The starting design was a nanobody that sat against a largely helical face of the BRCT domain of the Pescadillo homolog from Schizosaccharomyces pombe.

Target sequence: SNTSLFSNFTFFLSREVPRFSLEFVIRAFGGKVGWDPILGSGSPFSESDPVITHHICDRPHISQKYEGRIYIQPQWVYDSINKGILERTDLYAC

Starting nanobody: EVQLVESGGGLVQPGGSLRLSCAASGFTFYKYPFGWFRQAPGQEREFVALITYGETYIDYSDSAKGRFTISRDNAKNTVYLQMNSLKPEDTGVYFCAAFEFEKKEITRILRFYWGQGTQVTVSS

Modelled complex:
Amino acid sequence: SNTSLFSNFTFFLSREVPRFSLEFVIRAFGGKVGWDPILGSGSPFSESDPVITHHICDRPHISQKYEGRIYIQPQWVYDSINKGILERTDLYAC
Amino acid sequence: EVQLVESGGGLVQPGGSLRLSCAASGFTFYKYPFGWFRQAPGQEREFVALITYGETYIDYSDSAKGRFTISRDNAKNTVYLQMNSLKPEDTGVYFCAAFEFEKKEITRILRFYWGQGTQVTVSS
Repeated sequence: SNTSLFSNFTFFLSREVPRFSLEFVIRAFGGKVGWDPILGSGSPFSESDPVITHHICDRPHISQKYEGRIYIQPQWVYDSINKGILERTDLYAC
Repeated sequence: EVQLVESGGGLVQPGGSLRLSCAASGFTFYKYPFGWFRQAPGQEREFVALITYGETYIDYSDSAKGRFTISRDNAKNTVYLQMNSLKPEDTGVYFCAAFEFEKKEITRILRFYWGQGTQVTVSS
């Protein structure tokens, strides 16, 4: 596996995505990860944290988006891992 | 078919140590990352540690760093968690986890496997 695939990225997991699988794979490939409190305690990043580069979401409408983030579906994470390189983000936009 | 069997849990006094093992079988595909999660009574399951197969990348939760050590024996397909300086808050069921991905043309299936868990109780 490529443990550096996500090494420069900080992910925030929206409340509707599967936290434990995404947390595990993001960490395994070098990324940092936090999550919406409804998914459980212990997130190292709050939703408003400016270091977040990727916001993982799986719903058609996000009422409030933070500047400077890529809002992207979980499938981008899985497909990038399977391919061994980062997939195009525009194909996985929320 | 991947099967994960944890062992090594038990009752231990505060300050004590335990070594958990996770024997993996059914590996016809290498390079599976492995991890440990734990769940205390009334709490959410939480990440403890992970290790990648074939590359020495290791990550720990803040609560585990400095006290726990994850390792693997690739010849035996076994992952270990050495837990030292145990505290009552470490009490819980410890689960071994792995994920598998299939390197097929367009198949993007990630499969997660969990063991049945092993109980760790830290009490005087």

Numbering runs sequentially along each chain, without an antibody scheme. The binder's F37, L50, F99 and F112 gathered around target F24. On one side, CDR2 met target T3, R27 and A28; on the other, CDR3 reached target Y78 and I81. All structures and effects on binding described here are a prediction model's presumably reasonable guesses, not measurements.

## Candidate 1: F112S

The CDR3 swap F112S ranked far lower than the starting design. The phenylalanine had rested against target S21, F24 and V25, and with serine the binder could not be placed reliably. A small hydroxyl side chain probably left too much of this nonpolar patch uncovered.

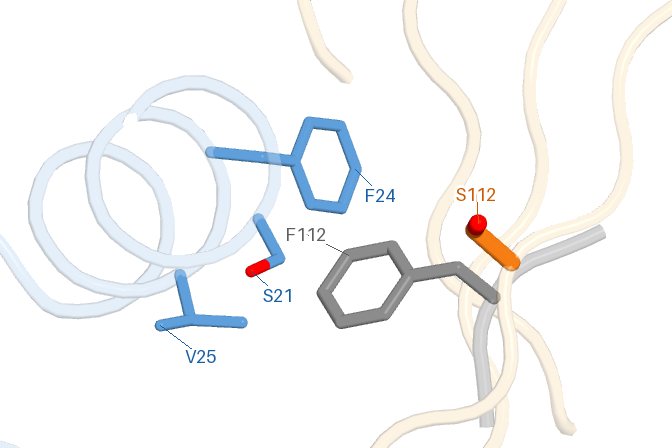
F112S beside target S21, F24 and V25, with the old side chain gray, the new one orange and target residues blue. These views use one predicted model apiece and draw its polar contacts as dashes; some don't hold up in repeat predictions, and the text doesn't count them.

## Candidate 2: L50E, F101Y

Pairing L50E in CDR2 with F101Y in CDR3 ranked far lower. L50 had touched target F24, R27 and A28, and F101 target I81, but no dependable arrangement remained. Burying a carboxylate beside target F24 is a plausible cause, although the tyrosine may have contributed.

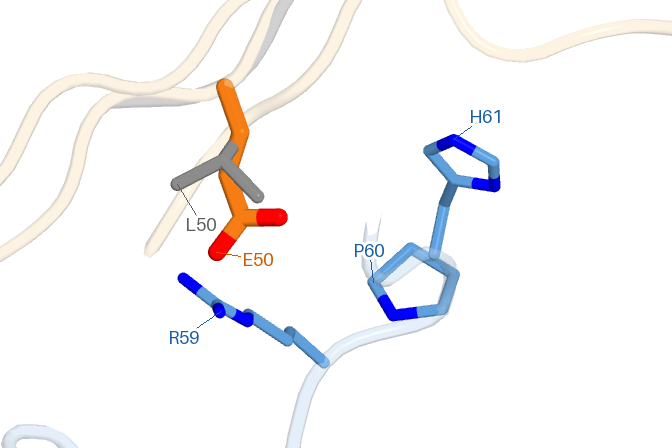
L50E with target R59, P60 and H61, the earlier binder superimposed on the new pose.

## Candidate 3: T52S, R108S, L110F

With T52S in CDR2 and R108S and L110F in CDR3, the design ranked far higher. R108 had only grazed target Q75 and D79, whereas serine hydrogen-bonded to target N82. F110 kept leucine's contact with target Y78 and added N82, while S52 drew back from target T3. A closer CDR3 fit may explain the gain, but no swap was tested alone. All three were carried forward.

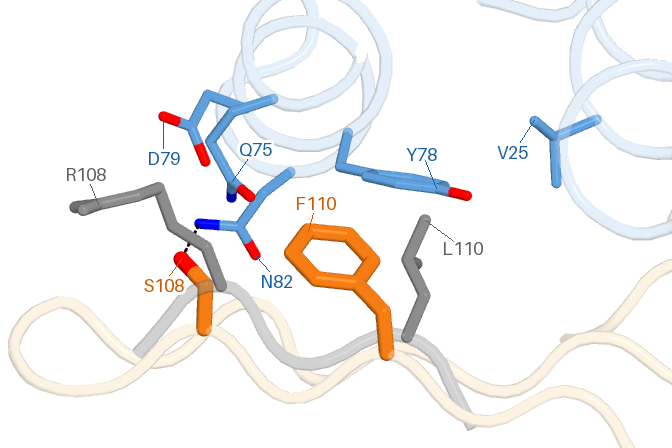
R108S and L110F among target V25, Q75, Y78, D79 and N82.

## Candidate 4: S52Y, Y53T

The adjacent CDR2 swaps S52Y and Y53T ranked far below the best design so far. S52 had merely brushed target T3, and Y53 target S1 and N2, yet the placement of the whole binder became uncertain. Such faint contacts do not explain the drop; tyrosine may have been too bulky at position 52.

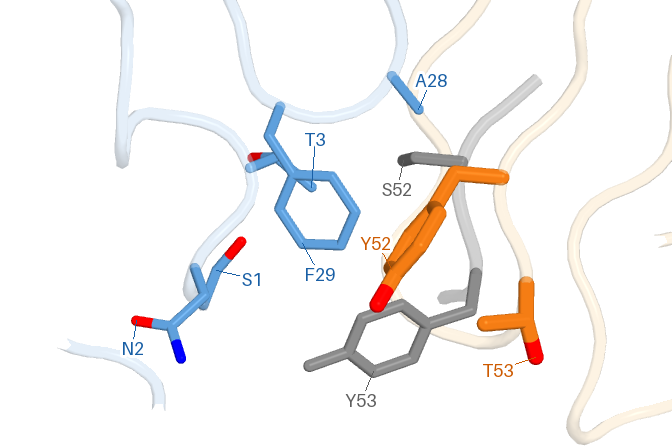
S52Y and Y53T near target S1, N2, T3, A28 and F29.

## Candidate 5: Y53K, F110L

Combining Y53K with the reversal F110L left the ranking about the same. Lysine settled against target S1, while leucine held target Y78 but gave up N82. The ring at 110 thus seemed dispensable here, unless the lysine offset its loss. Neither swap was kept.

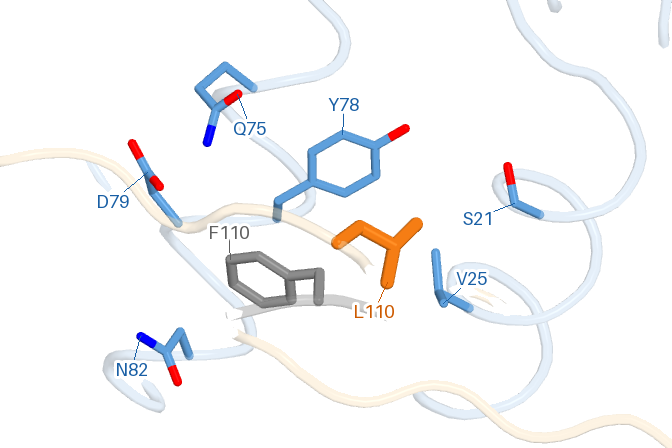
F110L with target S21, V25, Q75, Y78, D79 and N82.

## Candidate 6: F101L

On its own, F101L in CDR3 ranked higher. Phenylalanine had touched target F29 and I81; leucine lay against target Y78, I81 and N82. The binder's F99 picked up target F29, and its T107 and S108 gained hydrogen bonds to target Q75. The smaller, still hydrophobic side chain apparently let the loop seat better along this helix, and it was retained.

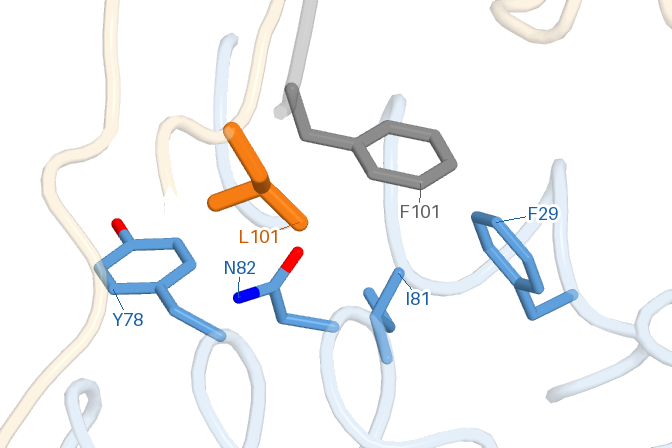
F101L beside target F29, Y78, I81 and N82.

## Candidate 7: F110Q

F110Q ranked about level with the best design so far. The ring had by now been contacting target S21, V25 and Y78. Glutamine stayed against Y78 and hydrogen-bonded to S21, perhaps making up for the lost nonpolar contact with V25. Phenylalanine remained in place.

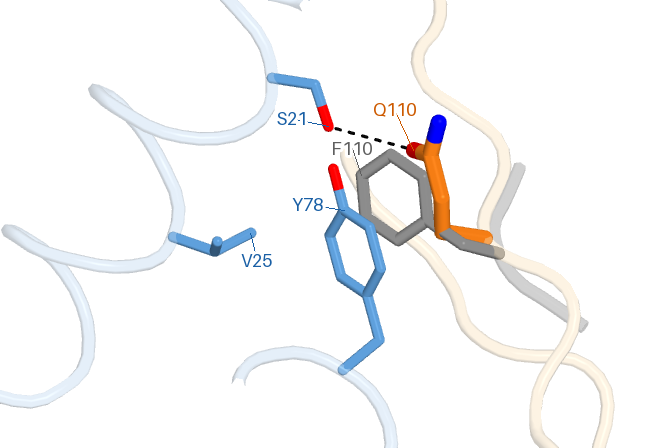
F110Q beside target S21, V25 and Y78.

## Candidate 8: P33A, I109K

Together, P33A in CDR1 and I109K in CDR3 ranked far lower. Proline had touched target F24 and A28, but alanine reached only F24. I109 had no lasting target contact, and lysine just skimmed target Q75. Losing proline's rigidity and coverage may have mattered, as may a disturbance within CDR3.

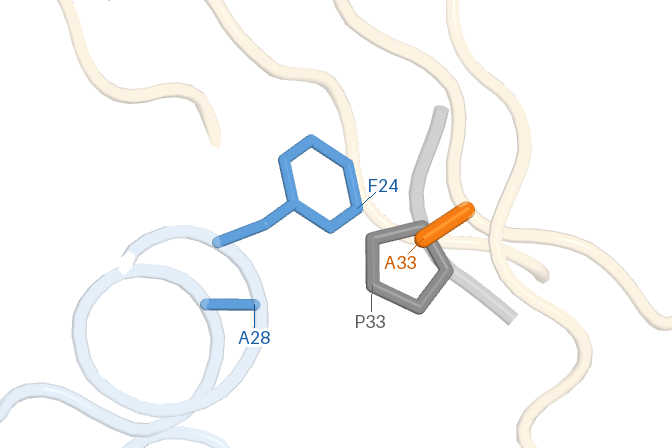
P33A beside target F24 and A28.

## Candidate 9: F99I, K103Q

The CDR3 pair F99I and K103Q ranked much lower. Isoleucine preserved the contacts with target F24 and V25 but missed F29, and the binder's L101 lost target Y78 and I81. Q103 formed a hydrogen bond to target N82, which lysine had hardly reached. That bond probably could not compensate for the thinner hydrophobic packing.

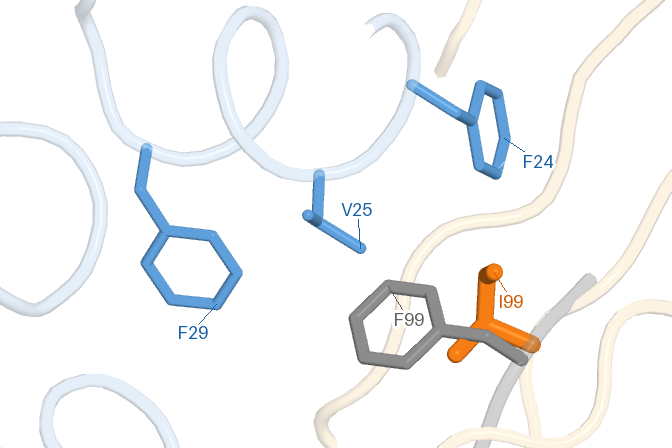
F99I beside target F24, V25 and F29.

## Candidate 10: E102Y, K103R, F112S

Three CDR3 swaps, E102Y, K103R and F112S, sent the ranking far lower. Positions 102 and 103, previously just grazing target N82, gained a backbone hydrogen bond to it and a salt bridge with target E87, respectively. Serine, however, surrendered the ring's contacts with target S21 and F24. Since F112S alone had been damaging earlier, it was the likeliest cause.

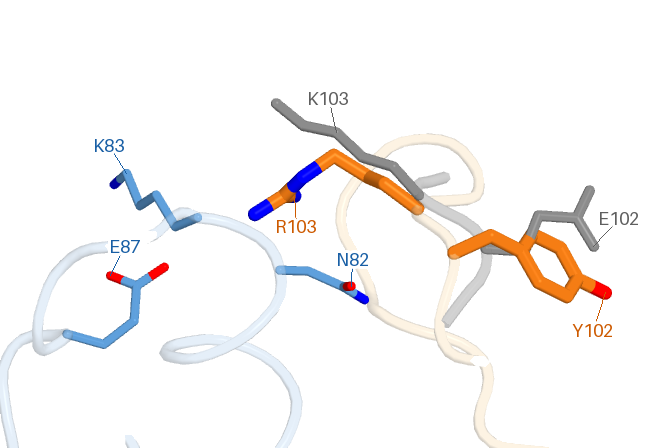
K103R and E102Y near target N82, K83 and E87.

## Candidate 11: Y57E

Y57E in CDR2 ranked far lower. Tyrosine had lain against target T3 and A28 and hydrogen-bonded to the backbone of target R27; with glutamate, no convincing pose emerged. A carboxylate cannot donate a hydrogen bond and is costly to remove from water, either of which could make it unsuitable here.

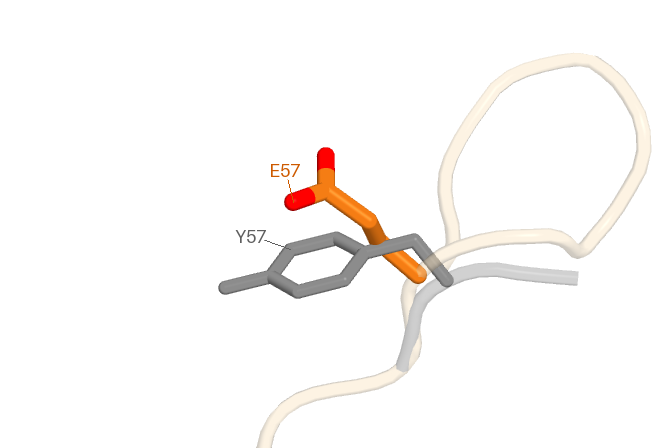
Y57E, with the earlier binder superimposed on the new pose.

## Candidate 12: Y57E, F99N, K103R

Joined by F99N and K103R in CDR3, Y57E again ranked far lower, and the binder's position was unresolved. The glutamate could account for this by itself. Asparagine also removed the ring that had covered target F24, V25 and F29, but its cost, like any effect of the peripheral arginine, could not be separated.

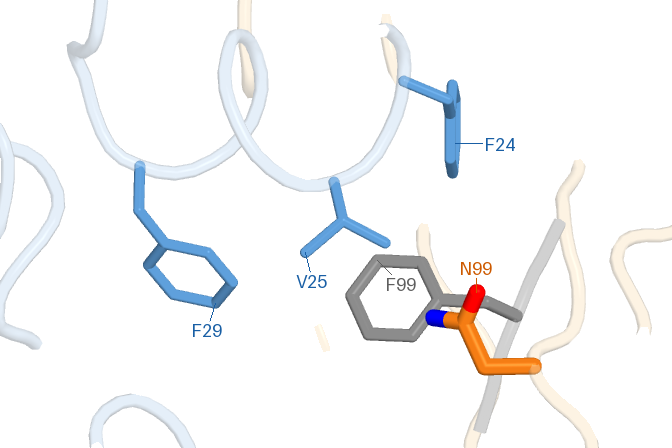
F99N with target F24, V25 and F29.

## Candidate 13: P33L, L101F, F110M

The combination of P33L, L101F and F110M ranked far lower. Each position stayed hydrophobic yet touched less: 33 lost target A28, 101 lost target Y78, and 110 lost target S21 and V25. The CDR3 hydrogen bonds to target Q75 that had arrived with L101 also disappeared. Shape therefore seemed to matter alongside hydrophobicity, though no single swap could be blamed.

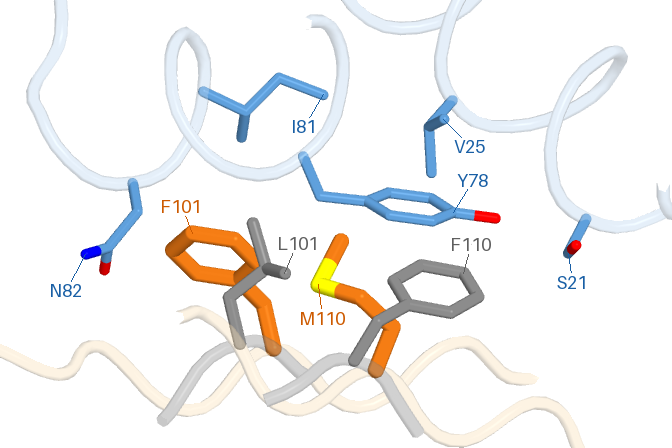
L101F and F110M among target S21, V25, Y78, I81 and N82.

## Candidate 14: Y57G

Removing the side chain with Y57G ranked lower. Glycine kept none of tyrosine's contacts with target T3, R27 and A28, although the binder's Y53 moved onto T3. The penalty was milder than with glutamate, suggesting that a gap here was easier to bear than a negative charge.

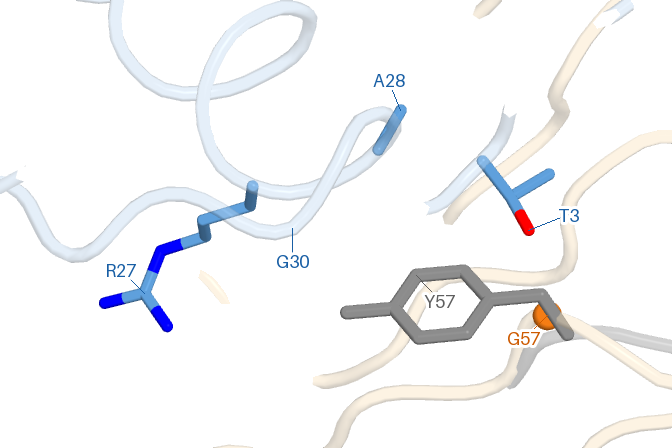
Y57G beside target T3, R27, A28 and G30.

## Candidate 15: Y57Q, K103N

Y57Q in CDR2 with K103N in CDR3 ranked higher. Glutamine reproduced tyrosine's contacts with target T3 and A28 and its hydrogen bond to the R27 backbone, plausibly because a neutral amide, unlike glutamate, can act as a donor. N103 turned a glancing contact with target N82 into a hydrogen bond, and the binder's T56 gained one to target T3. Both swaps were carried forward, their separate contributions unknown.

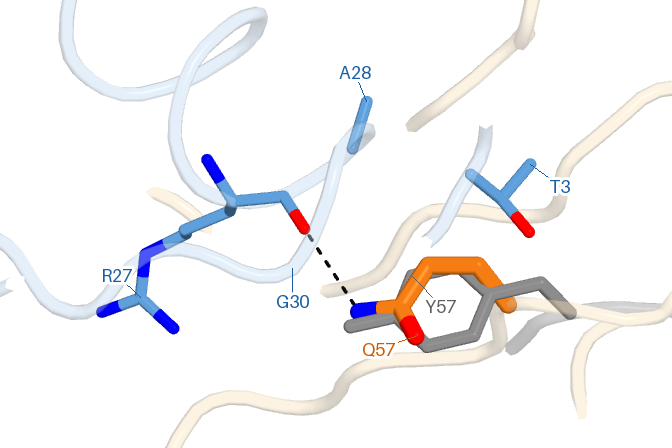
Y57Q beside target T3, R27, A28 and G30.

## Candidate 16: F110Y

Adding a hydroxyl through F110Y left the ranking essentially unchanged. Tyrosine still met target S21 and Y78, though no longer V25. As with glutamine, the site appeared to accept a neutral polar group while contact with Y78 persisted. The swap was not adopted.

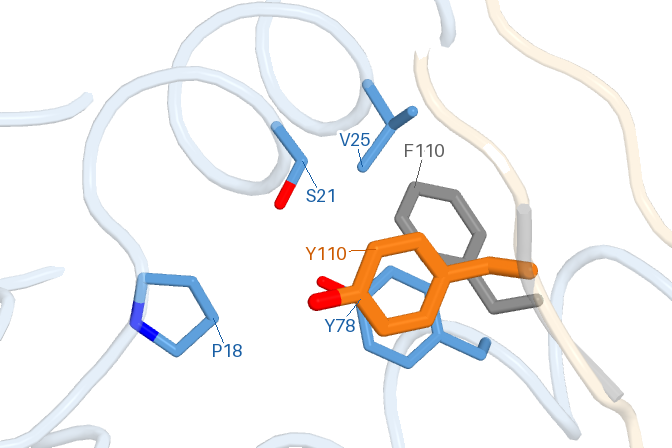
F110Y beside target P18, S21, V25 and Y78.

## Candidate 17: F110K

F110K ranked far lower than the best design so far. Lysine held none of the ring's contacts with target S21, V25 and Y78, and across the interface the binder's Q57 lost its hydrogen bond to target R27 and its contact with A28. A positive charge probably suited this partly nonpolar site poorly enough to shift the whole binder.

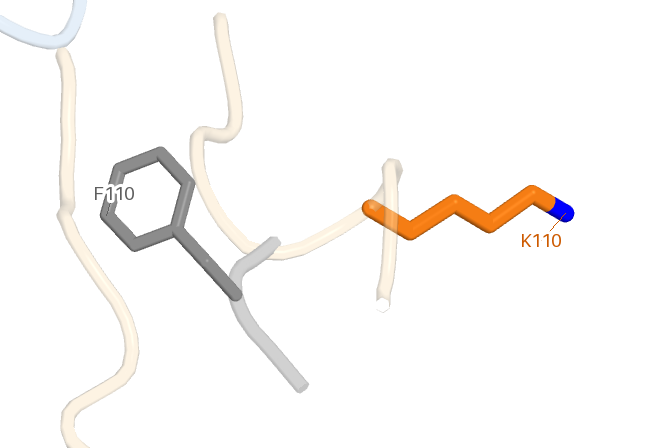
F110K, with the earlier binder superimposed on the new pose.

## Candidate 18: P33V, D59Q

With P33V in CDR1 and D59Q in CDR2, the candidate ranked far lower and had no trustworthy pose. Proline had covered target F24 and A28, while aspartate had formed a salt bridge with target R27 that neutral glutamine cannot reproduce. Either change might have been responsible.

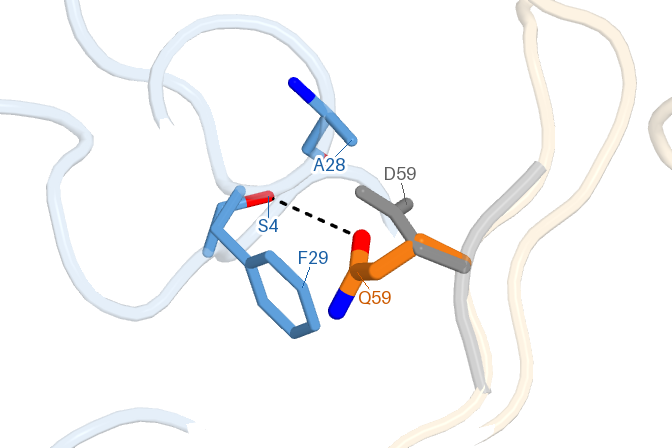
D59Q with target S4, A28 and F29, the earlier binder superimposed on the new pose.

## The resulting design and the target's preferences

Candidate 15 was the best overall and ranked far higher than the start. It carried T52S, Y57Q, F101L, K103N, R108S and L110F, and its interface was predicted with confidence.

Final nanobody: EVQLVESGGGLVQPGGSLRLSCAASGFTFYKYPFGWFRQAPGQEREFVALISYGETQIDYSDSAKGRFTISRDNAKNTVYLQMNSLKPEDTGVYFCAAFELENKEITSIFRFYWGQGTQVTVSS

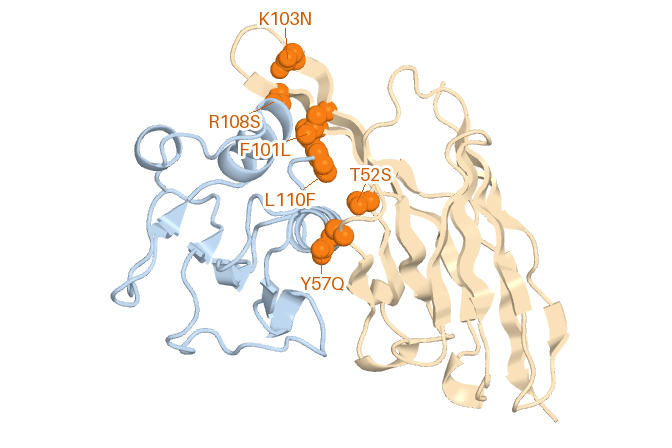
The whole final complex, with the target pale blue, the binder pale orange and side chains that differ from the start as orange spheres.

The predictions favored a hydrophobic center over target F24, V25, A28 and F29, supplied by the binder's P33, F37, L50, F99 and F112. The evidence for keeping a large nonpolar side chain was most direct at 112. Positions 33, 50 and 99 were changed only in combinations, all of which ranked far lower.

Around target R27, they favored aspartate at binder position 59 for the salt bridge, and a neutral hydrogen-bond donor at 57 long enough to reach the target backbone. Along the target helix from Q75 to N82, they favored leucine over phenylalanine at 101, accompanied by the small polar N103, T107 and S108. Position 110 was more permissive, accepting phenylalanine, tyrosine, glutamine and probably leucine against target Y78.

The predictions argued against a negative charge at 57, a positive charge at 110, and stripping the side chain from 57 or the ring from 112. New polar contacts at the rim did not rescue candidates that had lost packing at the center.